Side-chain changes in an antibody Fv modelled against Gar1

The target was the H/ACA RNA-protein complex protein Gar1 from a Candidatus Bathyarchaeota archaeon.

Target sequence: MRRIGRVLHMSPSEKAVIKTSRPLRIGENVFDENKKFVGKVFDVFGPVRTPYVEVDVKNRRASDLIGKMLYQLPSKRKKRSKKRK

Starting Fv, with VH and VL each numbered sequentially: VH: DVQLQESGPSLVKPSQTLSLTCSVTGDSFRRRAWSWIRKFPGNRLEYMGYVSSNGKTSYNPSLKSRISITRDTSKNQYYLDLNSVTTEDTATYYCANNRLDYWGQGTLVTVSA VL: DIVLTQSPATLSVTPGNSVSLSCRASQSILEFLHWYQQKSHESPRLLIKFASTLESGIPSRFSGSGSGTDFTLSINSVETEDFGMYFCQQSFSNPRTFGGGTKLEIK

A model of the two together, with the target as the first chain:
Amino acid sequence: MRRIGRVLHMSPSEKAVIKTSRPLRIGENVFDENKKFVGKVFDVFGPVRTPYVEVDVKNRRASDLIGKMLYQLPSKRKKRSKKRK
Amino acid sequence: DVQLQESGPSLVKPSQTLSLTCSVTGDSFRRRAWSWIRKFPGNRLEYMGYVSSNGKTSYNPSLKSRISITRDTSKNQYYLDLNSVTTEDTATYYCANNRLDYWGQGTLVTVSA
Amino acid sequence: DIVLTQSPATLSVTPGNSVSLSCRASQSILEFLHWYQQKSHESPRLLIKFASTLESGIPSRFSGSGSGTDFTLSINSVETEDFGMYFCQQSFSNPRTFGGGTKLEIK
Repeated sequence: MRRIGRVLHMSPSEKAVIKTSRPLRIGENVFDENKKFVGKVFDVFGPVRTPYVEVDVKNRRASDLIGKMLYQLPSKRKKRSKKRK
Repeated sequence: DVQLQESGPSLVKPSQTLSLTCSVTGDSFRRRAWSWIRKFPGNRLEYMGYVSSNGKTSYNPSLKSRISITRDTSKNQYYLDLNSVTTEDTATYYCANNRLDYWGQGTLVTVSA
Repeated sequence: DIVLTQSPATLSVTPGNSVSLSCRASQSILEFLHWYQQKSHESPRLLIKFASTLESGIPSRFSGSGSGTDFTLSINSVETEDFGMYFCQQSFSNPRTFGGGTKLEIK
């Protein structure tokens, strides 16, 4: 698992907000330290290098996550099968 | 690129329901959240609430008992209903996207006895 | 509710001079502070998002700074089209709130 950032606060739309320098895309799955699903990236905004990320939290309150580290798992996206060399 | 336009009556009597429509063009309406804001005489702005893509709402607690924000995805419209109005609800009403970077032109609603 | 206090209430300036507008929050809002301009008979226009990020299409003479509770909007070399109302707005917690505004007027 790859650390993405600690939850800073709950937004006005009741989403968990983190600040991160990791690349994240809307809809990407987010996990807690126990590898349990937390929710999906809802929005990415703010500074280009260190954006804020809203996570739409499932089955628990975003306020209960304040101070907790969130994680990204390796993507299952298609891999290039060709060798360049 | 988004355009928003408020429509509805410009005059409402006290105790009635203020009802406004926001028509949205130029964006994916169903996938976004949409807001209502009002500006009172004297330049005080108040965020009223939003409706999300899944129909969930969030309201300013000061309005919670009187406000309803709803949407109709087939028409690319969302609506404000404010019940039991008083003269203190006289304001210019704006629709906007959730980030408040696109605003409608605003519509003045006067509540007059 | 988080109260945003803007000062001064009115700021008179000669075009070409630079000005700074203050917004102070009643508690820390991190960088979740945005600046809007509203001219007579127009809708609010987003200038600065997240304390310091210039919105696309906004002239570079506008800049923002601050974090926590104290925020500043700066206008370098004010132009005649800059006169009007300026509002700060926080998106840290519900309800979102606006400051009372600063009127920028010609001296």

All structures and binding effects described here are computed estimates that experiments would have to confirm.

The first step was VL F92N, in CDR-L3, where the phenylalanine lay against target H9 and made a backbone hydrogen bond to it. Predicted affinity decreased sharply, and the starting Fv remained the working design. The variant could not be placed reliably on the target, so its contacts were unknown. A small polar amide was probably a poor substitute for a broad ring beside the histidine.

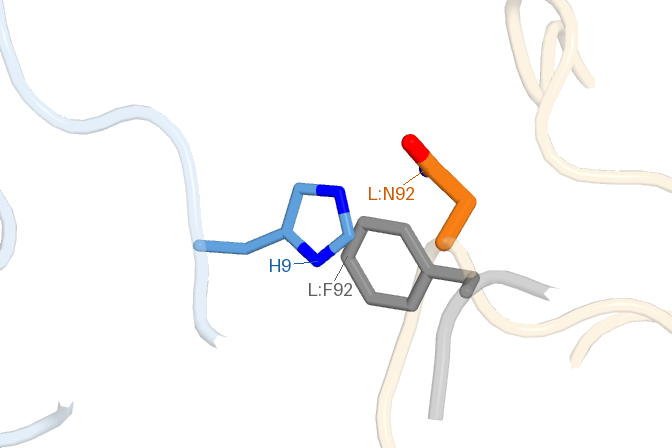
VL F92N is shown near target H9, with the old side chain in gray, the new one in orange and the target in blue. Each close-up shows one of several predicted models, with close polar atoms joined by dashes; a bond that most other predictions lack is treated as absent in the text.

The second step combined VH R99V, VL F32Y and VL F92L. VH R99, in CDR-H3, formed a salt bridge with target D43 and rested on F45. VL F32, in CDR-L1, touched target H9, V17, F45 and Y52, and VL F92 met H9. The set was predicted to be very harmful and was discarded. No dependable binding geometry emerged, and with a charge removed and two aromatic contacts altered at once, no single change could be blamed.

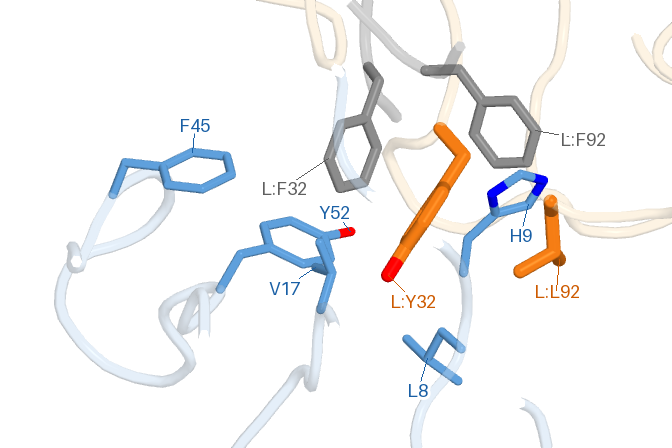
VL F32Y and VL F92L are shown with target L8, H9, V17, F45 and Y52.

The third step paired VL T53I in CDR-L2 with VL N94A in CDR-L3. The threonine only grazed target P47, while the asparagine lay against target P12. Predicted affinity increased, and both changes entered the working design. VL I53 covered target G46 and P47, VL A94 kept the P12 contact, and VH N98 gained a hydrogen bond to target S13. Nonpolar side chains plausibly suited these proline-containing loops, although neither change was tested alone.

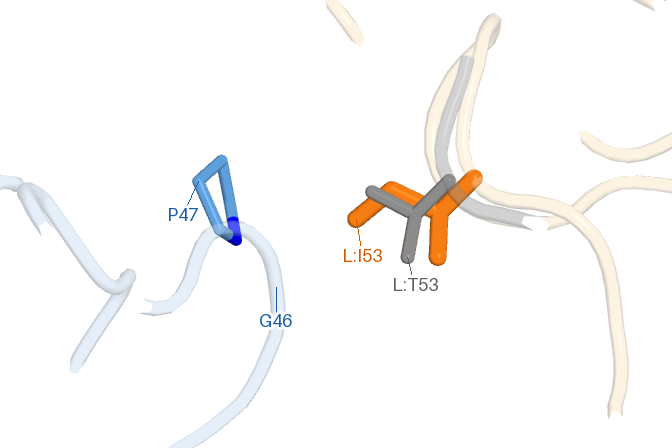
VL T53I is shown beside target G46 and P47.

In the fourth step, VH S58R was made alongside VL E31D and VL S91I. The serines, in CDR-H2 and CDR-L3, brushed target E14 and P12 respectively. VL E31, in CDR-L1, formed a salt bridge with target K19 and both touched and hydrogen-bonded to Y52. The combination was predicted to weaken binding and was dropped. VH R58 gained a salt bridge to target E14, and VL I91 still hardly reached P12. The shorter VL D31 kept target Y52 but lost K19, and VH R99 came away from target F45. These losses may have outweighed the new charge pair.

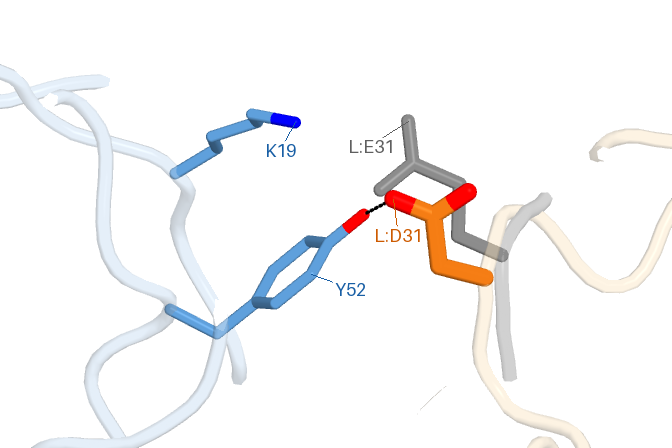
VL E31D is shown with target K19 and Y52.

The fifth step, VH R30A, replaced a CDR-H1 arginine that had no persistent contact with the target. It was predicted to be neutral and was not adopted. The alanine made no steady contact either, consistent with a position outside the interface.

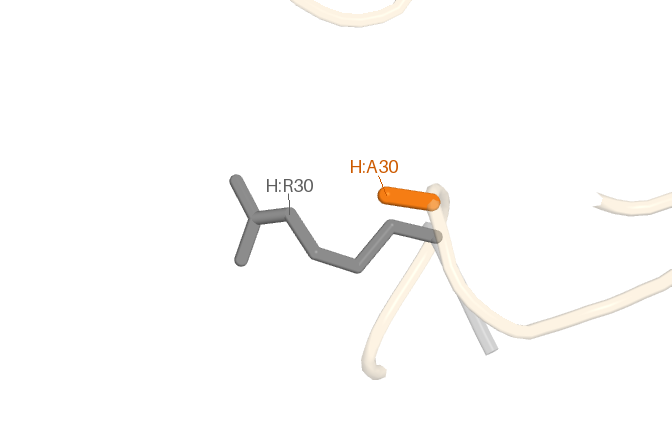
VH R30A is shown, with no target residue near enough to be drawn.

The sixth step was VH R99M. In the working design, this arginine formed salt bridges with both target D43 and E54 while lying against F45. The change was predicted to be strongly deleterious and was rejected. The modelling gave no trustworthy complex. Methionine is long and flexible but uncharged, which suggested that nonpolar contact alone could not replace the pairing with two acidic residues.

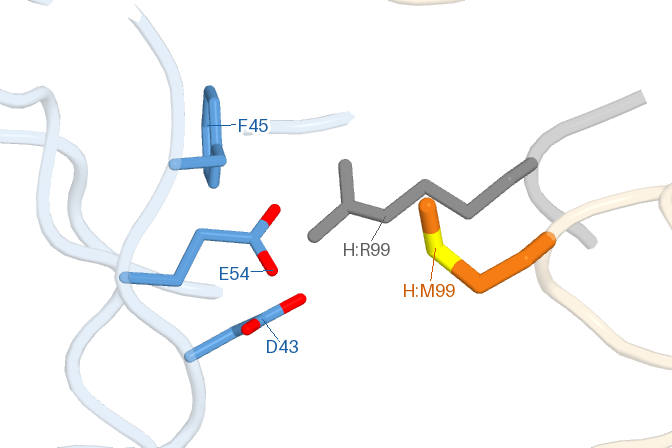
VH R99M is shown with target D43, F45 and E54.

The seventh step joined VH R99Y to VL E31D, replacing the arginine that met target D43, E54 and F45 and the glutamate that met target K19 and Y52. Predicted affinity decreased greatly, and neither change was kept. The position of the Fv was again uncertain. Loss of the positive charge was a likely cause, given the methionine result, but the aspartate may have contributed.

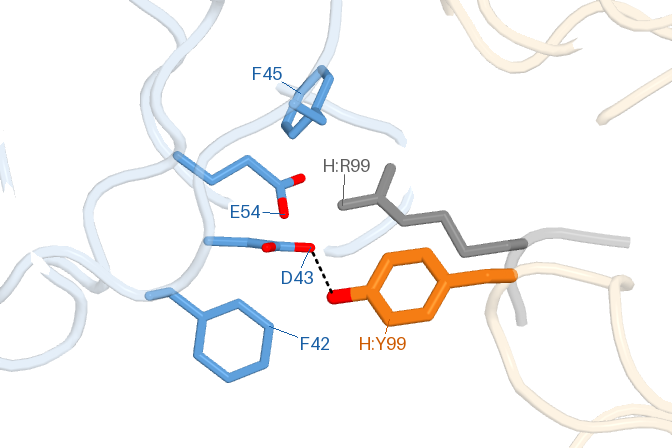
VH R99Y is shown with target F42, D43, F45 and E54.

The eighth step introduced VH A33I in CDR-H1, where the alanine had no lasting target contact. This was predicted to be beneficial, and it joined the working design. The isoleucine reached target F42, adding a hydrophobic contact that probably accounted for the gain. The benefit came even though VH N98 lost its hydrogen bond to target S13 and VH K56 came close to the like-charged target K15.

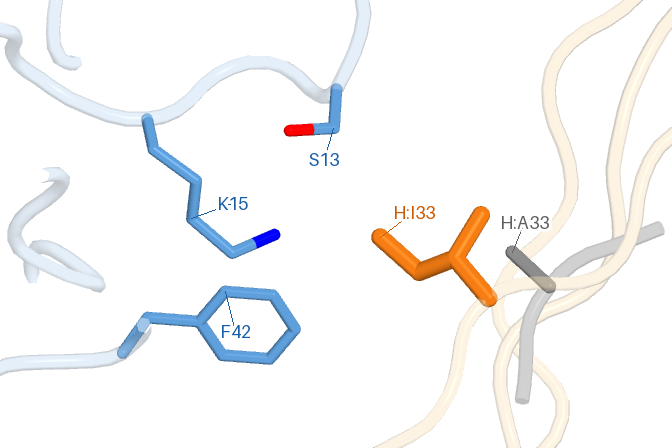
VH A33I is shown with target S13, K15 and F42.

The ninth step, VL F50N, exchanged a CDR-L2 ring that lay across target F45 and G46. It was predicted to strengthen binding and was carried forward. The asparagine still touched target F45 but no longer G46. The contacts did not explain the gain, though a smaller residue may have fitted this spot more easily.

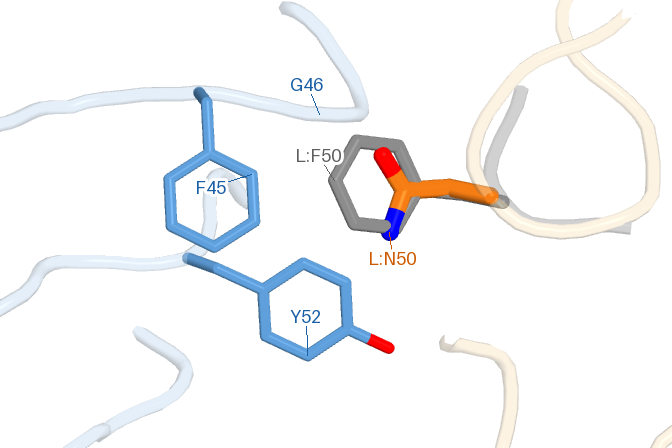
VL F50N is shown with target F45, G46 and Y52.

The tenth step was VH I33V, which shortened the side chain resting on target F42 by one carbon. Predicted affinity decreased steeply, so the isoleucine stayed. Valine still touched F42, leaving the size of the loss unexplained by the contacts. The exact fit may have mattered more than simply reaching the ring.

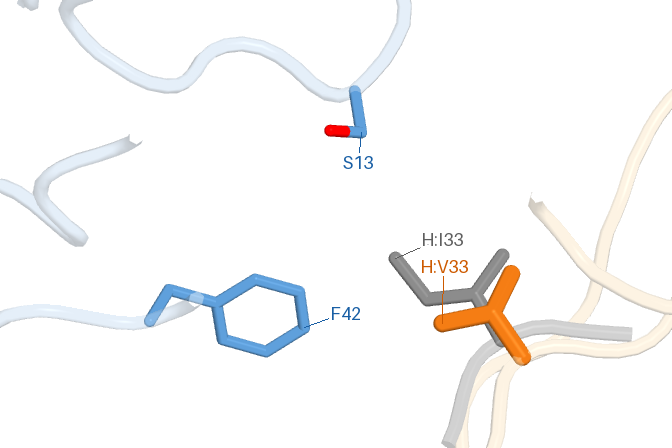
VH I33V is shown with target S13 and F42.

The eleventh step brought together VH S53P, VL L30M and VL I53L. The CDR-H2 serine had no steady target contact, the CDR-L1 leucine by then only skimmed target L8 and H9, and the isoleucine covered target G46 and P47. The trio was predicted to be helpful and became part of the working design. VH P53 joined VH I33 against target F42, VL M30 settled on target L8, and VL L53 preserved the contacts with G46 and P47. Fuller coverage of hydrophobic surface was a plausible reason, but the credit could not be divided.

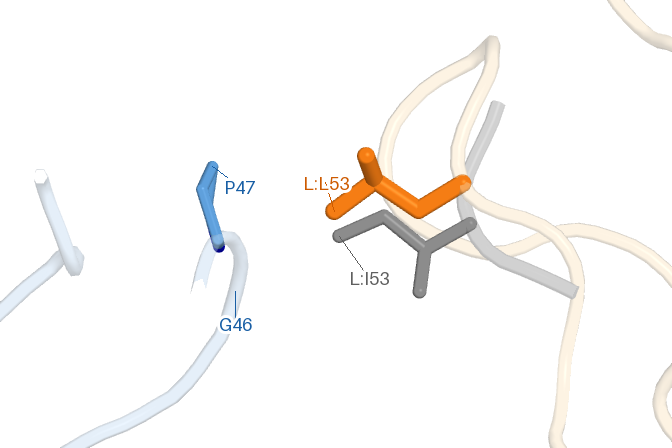
VL I53L is shown beside target G46 and P47.

The twelfth step, VL F92V, altered the residue that lay against target H9 and hydrogen-bonded to it through the backbone. The change was predicted to be harmful and was set aside. Valine still touched H9, but the hydrogen bond disappeared. VL M30 shifted from target L8 to H9, VL F32 lost target F45, and VL E31 and VL N50 gained contact with target Y52. Together with the asparagine result, this suggested that the ring helped to seat the surrounding VL loops.

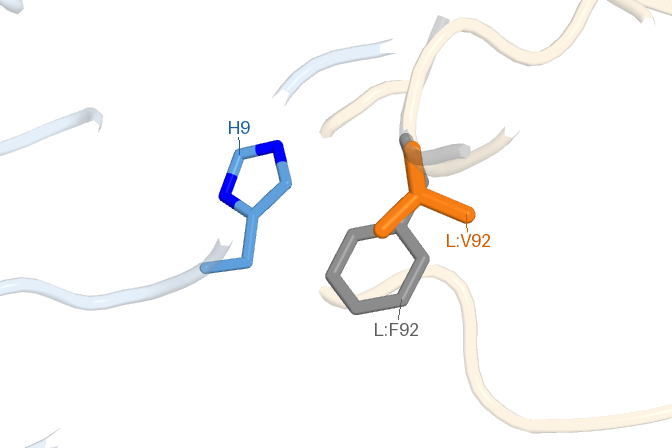
VL F92V is shown next to target H9.

The thirteenth step comprised VL F32L, VL L53F and VL R96E. The original residues touched, in turn, target H9, F45 and Y52; target G46 and P47; and, from CDR-L3, target P12. The set was predicted to weaken binding severely and was not retained. No reliable arrangement of the complex was found. Losing a central ring, adding bulk at the loop, or reversing a charge near the target's acidic E14 could each have been responsible.

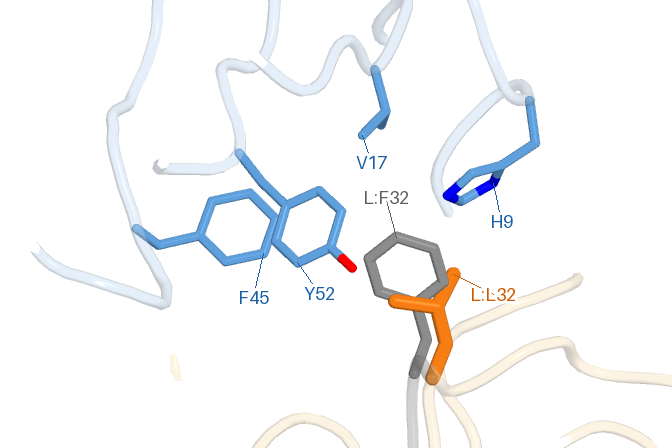
VL F32L is shown with target H9, V17, F45 and Y52, with the variant overlaid on the earlier design's pose.

The fourteenth step coupled VH Y50R with VH R99K. The CDR-H2 tyrosine rested on target S13, and the arginine engaged target D43, E54 and F45. A large decrease in affinity was predicted, and the working design was unchanged. VH R50 kept the S13 contact and added a hydrogen bond to the backbone of target P12, whereas VH K99 held only the D43 salt bridge. Lysine lacks the broad, flat guanidinium group and may have been unable to span all three partners, although the effect of VH Y50R was not separated.

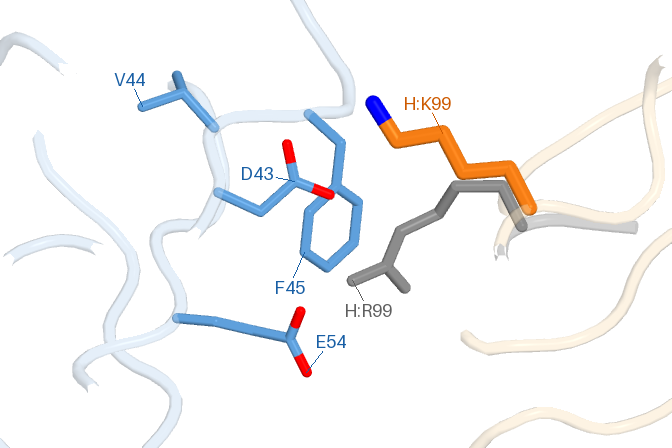
VH R99K is shown with target D43, V44, F45 and E54.

The fifteenth step made the changes VL M30I, VL S91K and VL R96T. The methionine lay on target L8, the serine lightly touched target H9 and P12, and the arginine sat against P12. Together they were predicted to be highly deleterious, and all were discarded. VL I30 had no steady contact, VL K91 remained marginal, and VL T96 still met P12. VL E31 gained contact with target Y52, but VH R99 lost target F45. Reduced packing at L8 and F45 may have contributed to the decline.

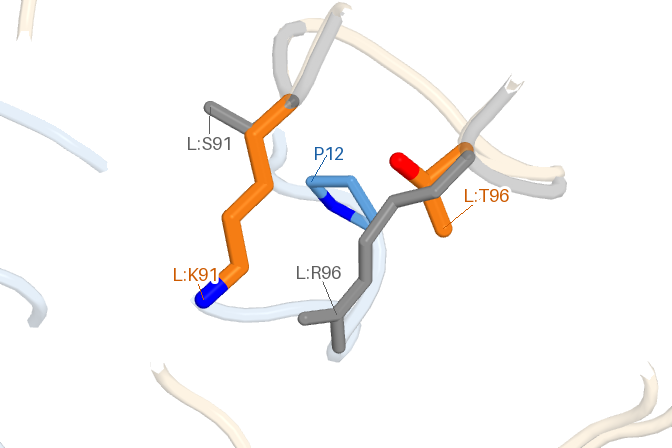
VL S91K and VL R96T are shown near target P12.

The sixteenth step combined VH I33M, VH Y50D and VL F32L, replacing the respective partners of target F42, of S13, and of H9, F45 and Y52. Predicted affinity decreased markedly, and the changes were rejected. The variant had no well-defined placement on the target. Every set that altered VL F32 had fared this way, which hinted at a need for phenylalanine, but that position was never changed alone.

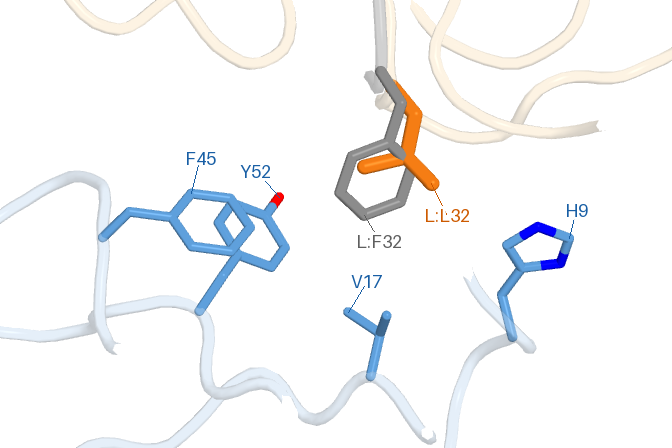
VL F32L is shown with target H9, V17, F45 and Y52.

The best design overall was the one reached in the eleventh step. It differed from the start by VH A33I and S53P and by VL L30M, F50N, T53L and N94A. Its interface was modelled with confidence, and its predicted affinity was far higher than that of the starting Fv.

Final Fv: VH: DVQLQESGPSLVKPSQTLSLTCSVTGDSFRRRIWSWIRKFPGNRLEYMGYVSPNGKTSYNPSLKSRISITRDTSKNQYYLDLNSVTTEDTATYYCANNRLDYWGQGTLVTVSA VL: DIVLTQSPATLSVTPGNSVSLSCRASQSIMEFLHWYQQKSHESPRLLIKNASLLESGIPSRFSGSGSGTDFTLSINSVETEDFGMYFCQQSFSAPRTFGGGTKLEIK

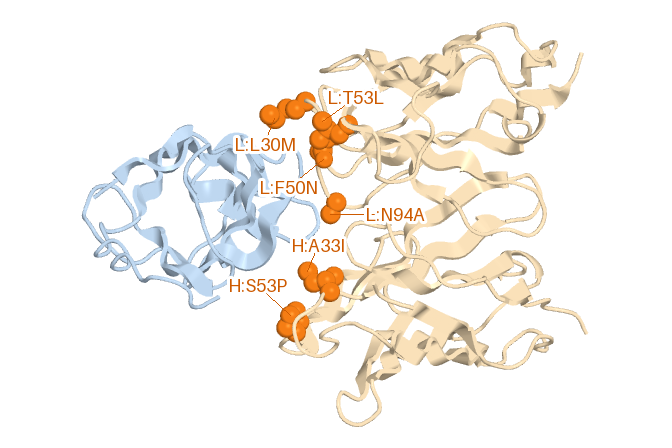
The whole final complex is shown with the target in pale blue, the Fv in pale orange and the side chains that differ from the start as orange spheres.

For this surface of Gar1, the predictions favored an arginine at VH 99, bridging target D43 and E54 while lying on F45. They also favored phenylalanine at VL 92, against target H9, and isoleucine at VH 33, against target F42. Single changes supported all three preferences, as they did the choice of asparagine over phenylalanine at VL 50. With less direct support, the favored design kept VL F32 among target H9, F45 and Y52, VL E31 hydrogen-bonded to Y52, VH Y50 on target S13 and VL R96 on target P12.

Around these residues, the predictions favored nonpolar side chains introduced in groups: VH P53 at target F42, VL M30 at L8, VL L53 at G46 and P47, and VL A94 at P12. They argued against replacing VH R99, even in a variant that kept its charge, against shrinking VL F92 or VH I33, and against accepting a new salt bridge or hydrogen bond when established contacts were lost with it.